Side-chain swaps in a minibinder against a Micromonospora nucleoid-associated protein

The site on this nucleoid-associated protein from Micromonospora posed a problem of mixed chemistry. Its helices presented a long strip of aliphatic side chains and methionines, interspersed with polar and charged groups that are costly to bury without partners. All structures and binding outcomes here were predicted from modeled complexes, and none was measured.

Target sequence: MVSGQADFSGLLARTQAIEHEVAELAQSMSKSEVVGSAAGGGVTVTVADSDYQAVYIDPQLMESCDADELADLVLAALRDGAEQLRVQASERMTLLTESINRLAG

Starting binder sequence: HLFLIARLYIKLLKVLFKFNFPEYAEYANRLDSAVIKLPGKDDSYKKVIEEGREILKEYEENGSISKETIEKLKKLIEELEKEVEEEEKKENN

A model of the two together, with the target as the first chain:
């Protein structure tokens, strides 16, 4: 079923829907929270709004690791959190890119 | 409707840069500002769409954007800003 009127109205509606989705993505990324981890959860860093909210270190690691080892684990947890944020953005960006590409034809 | 499609790509680039490549965030803003000031310039909108697709495809495939691709974006922005200046001269004369 093909209609010239429906194609034009559909273009406008889909453009508006995609604009809304892009705005929602931006808002979601602003509110995203991730927990980066290392040592199987023995060290975690909570990241939200491009800010560090909390660091957790398992007390047993305090007894078994020296300062250099703990620093490495904190860095690994930070990097894991950053990667989780990147992956979340990448997946949603891909979906929106495909939607815009289909609209552009 | 190329204008609307170009604006969608720019809006997506703004999100991408703000959260993943903040060092490039100003480029998306400059691109948007230039495009808004160039009504009826379909060839310019096509260039924006093509560049936006390239950037988003590189990001999807590699998780990063090459310096070469960013230089292409910068050159496009400069081209559009020059075009804006020429249009403003016509309006003032």

Binder helix 1 initially laid I5, L8, Y9, L12, V15, L16 and F19 along the strip, while helix 3 contributed L56 and E60. Every swap was made in the binder, and each step was compared with the running best, at first the starting design.

Step 1. L8→F, R53→G and Y59→F, when placed in the running best, shifted predicted binding very unfavorably. Binder L8 had nestled among target T15, I18, E19 and I100, whereas binder R53 and Y59 had only grazed the site. No reliable complex emerged, but a rigid ring may have crowded the leucine's niche, and glycine may have loosened helix 3.

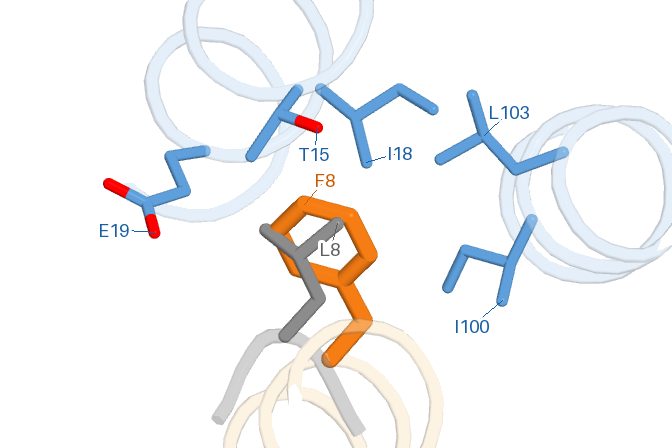
L8→F beside target T15, I18, E19 and I100, with the old side chain gray, the new one orange and target residues blue. Throughout, dashed lines are the polar contacts of just the one model drawn; the text counts only contacts that most of the models share.

Step 2. I5→V and F19→L made predicted binding weaker. On binder helix 1, I5 had rested against target A104, and F19 had covered target A26, M29 and S30. Both replacements were smaller and perhaps buried less surface, although the variant's placement was uncertain.

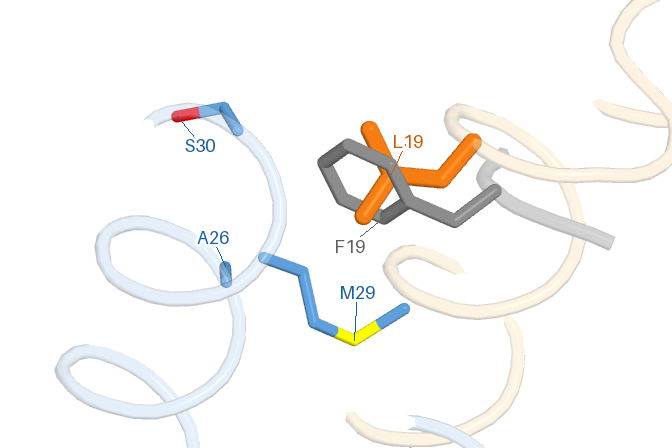
F19→L beside target A26, M29 and S30.

Step 3. When E60→L and G63→H were introduced, binding was predicted to stay about the same. Leucine removed a negative charge near target E98 and touched target S90, M93 and T94, while the loop histidine met target R86. Binder L12 and L56 lost contacts, however, possibly offsetting these gains. Neither swap was kept.

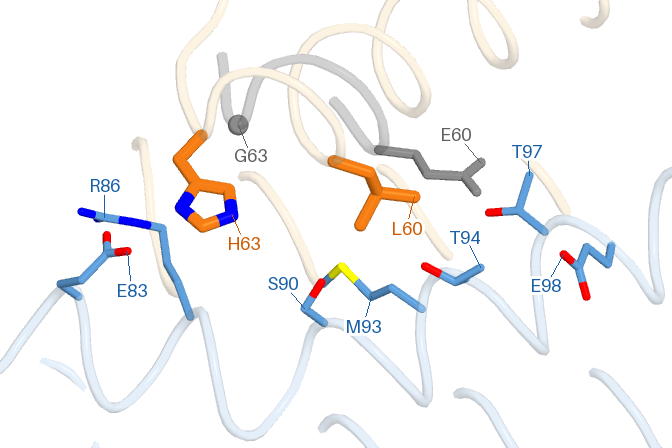
E60→L and G63→H near target R86, S90, M93, T94 and E98.

Step 4. Placing K11→Q, L16→Y and E60→Q in the running best shifted computed binding unfavorably. Binder K11 had formed a salt bridge with target E19, which neutral glutamine could not reproduce, and tyrosine may have been too bulky where binder L16 met target M93. Without a dependable structure, the cause remained open.

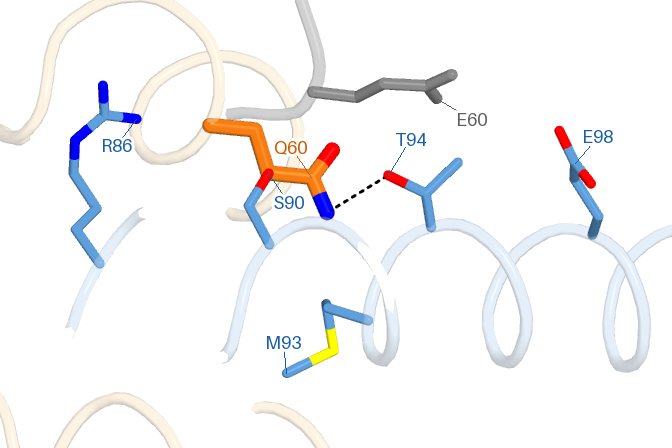
E60→Q near target S90, M93, T94 and E98.

Step 5. Y9→E and K18→S made modeled binding weaker. Binder Y9 had leaned on target I100 and hydrogen-bonded to target N101, while binder K18 had no steady partner. The new contacts were unresolved, but putting a carboxylate beside a hydrophobic side chain seemed the likelier liability.

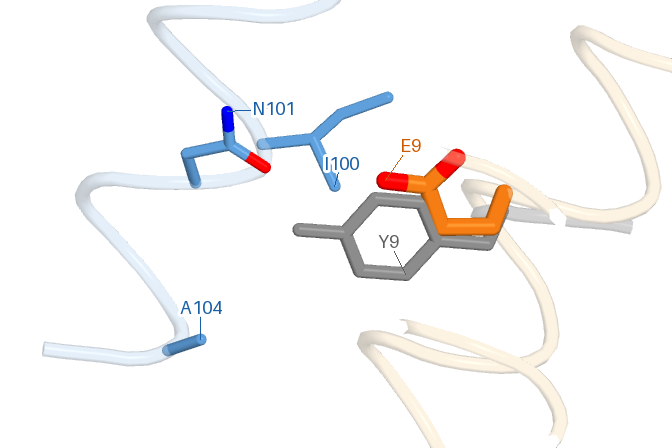
Y9→E beside target I100, N101 and A104.

Step 6. With L4→F and V15→I introduced, binding was expected to weaken. Binder L4 had lain at the interface margin, and V15 had fitted against target L25 and A26. The variant could not be placed reliably, though either enlargement might have disturbed the seating of helix 1.

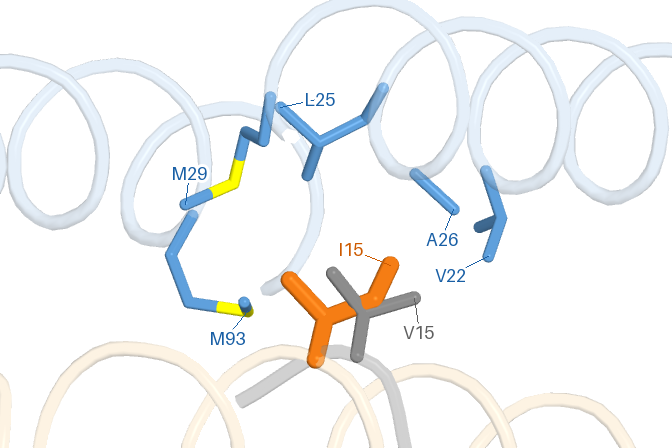
V15→I near target V22, L25, A26 and M29.

Step 7. Y9→F and Y59→W, when placed in the running best, shifted predicted binding favorably. Binder Y59 had only brushed target R86, but the larger indole spread across target R86, A89, S90 and M93. Binder F9 still touched target I100 but gave up the hydrogen bond to N101. Elsewhere, binder E60 gained a hydrogen bond to target T94, while binder L12 and L56 lost some packing. Broader coverage from helix 3 plausibly outweighed the losses, though neither swap was tested alone. Both were carried forward in the new running best.

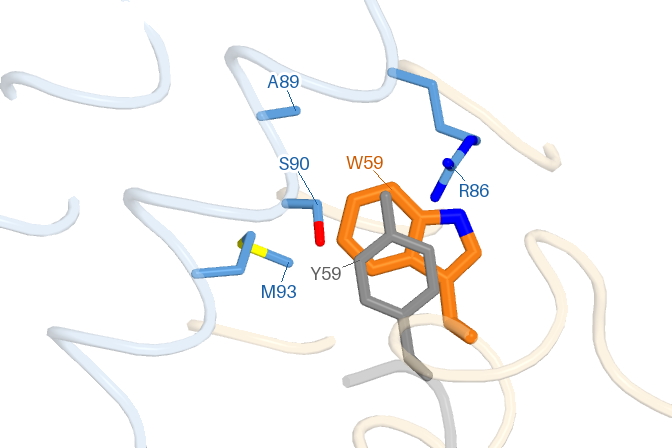
Y59→W beside target R86, A89, S90 and M93.

Step 8. F9→Y, L16→M and F19→S made predicted binding much weaker. No trustworthy arrangement was found, but serine could hardly have replaced the binder ring that covered target A26, M29 and S30. The restored hydroxyl near target I100 and the more flexible side chain at target M93 may also have contributed.

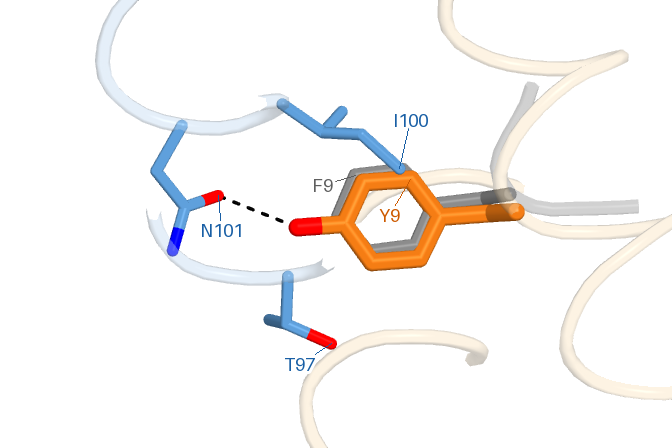
F9→Y beside target T97, I100 and N101.

Step 9. When F9→Y, L12→V and N20→L were introduced, computed binding weakened. Tyrosine regained its hydrogen bond to target N101, and the new leucine reached target R86 and A89. The shorter valine, however, touched target L96 and I100 while losing V22 and M93, and binder E60 lost its hydrogen bond to target T94. Gains at the edges apparently failed to repay losses nearer the center.

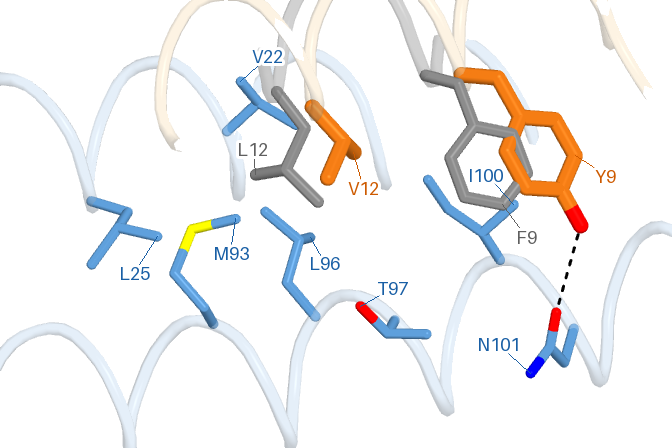
L12→V and F9→Y near target V22, M93, L96, I100 and N101.

Step 10. Placed in the running best, L8→A, V15→I and E26→K shifted modeled binding sharply for the worse. Binder E26, on helix 2, had made no lasting target contact. Alanine probably left a gap between target I18 and I100, and isoleucine may have crowded target L25 and A26, but the structure was too uncertain to confirm either.

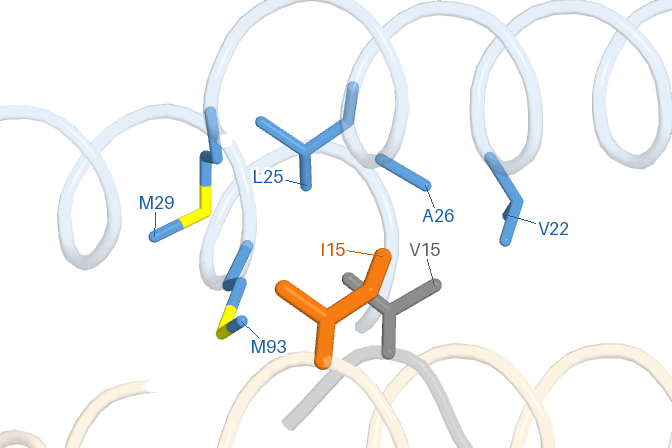
V15→I among target V22, L25, A26, M29 and M93.

Step 11. L4→I, L12→I and L16→W made expected binding far weaker. These binder leucines had lined helix 1, together contacting target L11, V22, M93 and L96. Beta-branched isoleucine suits helices less well than leucine, and tryptophan needs much more room. Either could explain the result, although no credible complex was available to check.

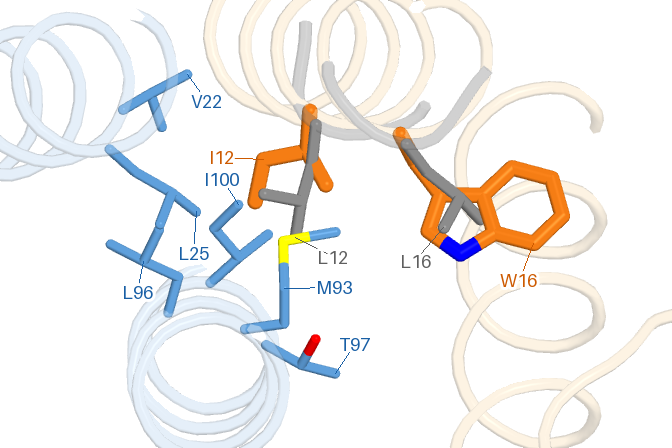
L12→I and L16→W near target V22, L25, M93 and L96.

Step 12. With L56→V and E60→Q introduced, predicted binding stayed about the same. Valine settled against target M93, which leucine had only skimmed. Glutamine preserved the hydrogen bond to target T94 and added one to the backbone of target S90. These contacts did not explain the lack of improvement, and the running best was unchanged.

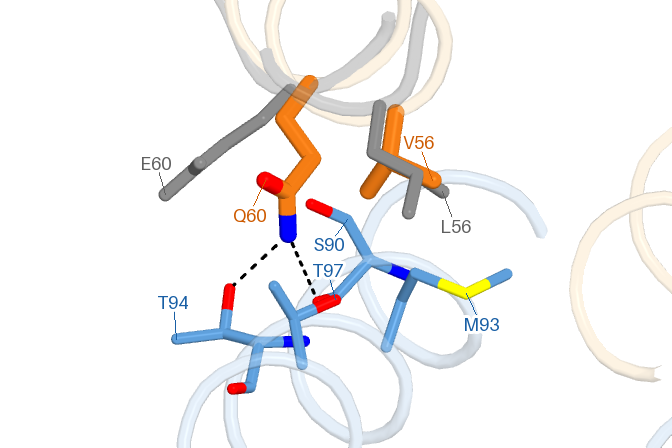
E60→Q and L56→V beside target S90, M93, T94 and T97.

Step 13. L8→T, L12→W and V15→K, when placed in the running best, shifted computed binding very unfavorably. The original side chains had met hydrophobic target residues including I18, V22, L25 and L96. The new geometry was unclear, but adding polarity, bulk and charge probably spoiled that match.

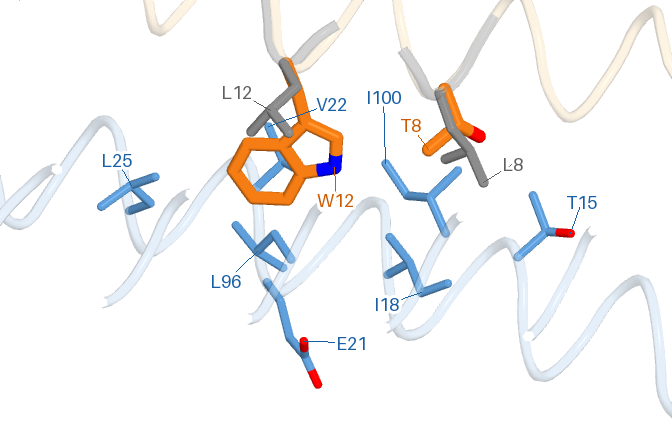
L12→W and L8→T, overlaid on the earlier design's pose, near target T15, I18, V22, L96 and I100.

Step 14. I5→M and R53→I made modeled binding much weaker. In the running best, binder I5 lay against target L103 and A104, and binder R53 hydrogen-bonded to target N101. Isoleucine could not supply that bond, and the longer methionine may have fitted poorly, though the variant had no well-defined position.

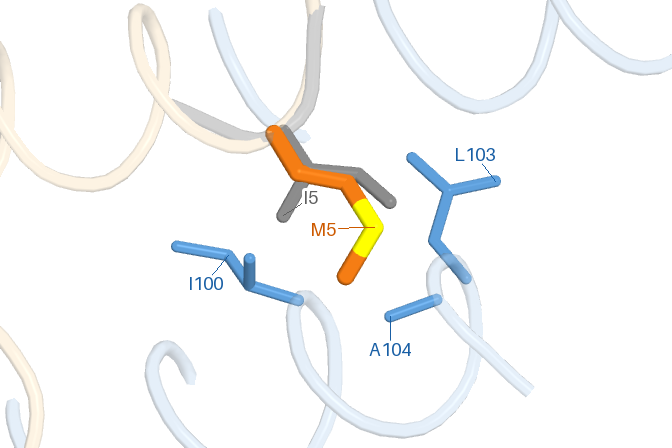
I5→M, overlaid on the earlier design's pose, beside target I100, L103 and A104.

Step 15. When L8→Y and R53→S were introduced, binding was predicted to weaken greatly. As in step 1, a ring replaced the leucine between target I18 and I100, and the arginine that reached target N101 was removed. The complex was again uncertain, and crowding could not be separated from loss of the hydrogen bond.

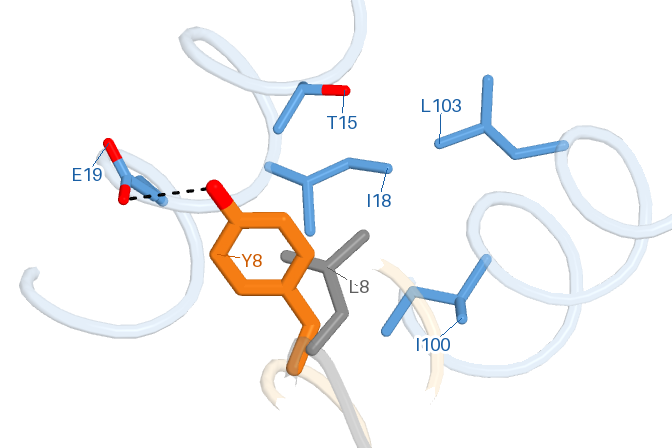
L8→Y among target T15, I18, E19, I100 and L103.

Step 16. I5→S, L56→V and E60→Q, when placed in the running best, shifted predicted binding very favorably, and all were kept. Where isoleucine had offered only nonpolar contact, serine hydrogen-bonded to the backbone of target I100 and A104. Valine met target M93 and T97, and binder Q60 formed hydrogen bonds with target R86, S90 and T94. Because the two helix 3 swaps had been neutral in step 12, serine made the difference in this background, probably by anchoring helix 1 to the target backbone.

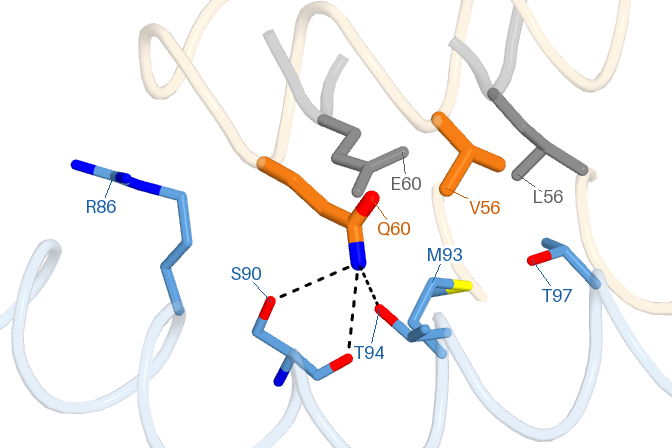
E60→Q and L56→V near target R86, S90, M93, T94 and T97.

The design from step 16 was the best overall. It carried I5→S, Y9→F, L56→V, Y59→W and E60→Q, had a confidently modeled interface, and was predicted to bind far better than the start.

Final binder sequence: HLFLSARLFIKLLKVLFKFNFPEYAEYANRLDSAVIKLPGKDDSYKKVIEEGREIVKEWQENGSISKETIEKLKKLIEELEKEVEEEEKKENN

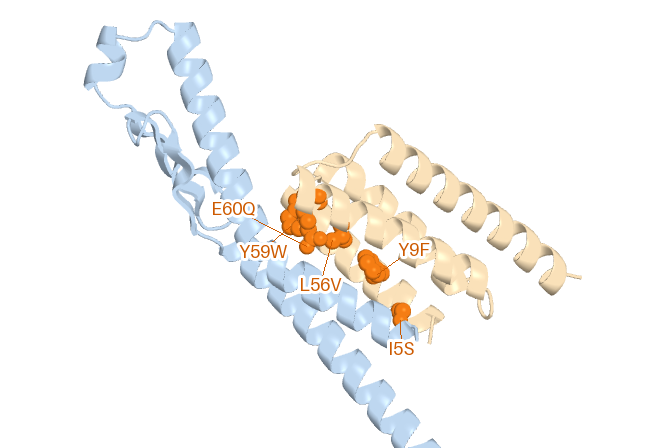
The whole final complex, with the target pale blue, the binder pale orange and side chains that differ from the start as orange spheres.

For this target, the predictions favored a closely fitted hydrophobic face on binder helix 1: leucines at 8, 12 and 16, valine at 15, and aromatic rings at 9 and 19. Beside that face, they favored a small hydroxyl side chain at 5 to engage the target backbone, with binder K11 retained opposite target E19. On helix 3, the favored combination was a broad aromatic at 59, a compact hydrophobe at 56 and a neutral hydrogen-bonding group at 60, with R53 preserved. Changes to avoid included resizing the central hydrophobic residues, putting charge at 9 or 15, and shrinking F19, although each was tested only alongside other swaps.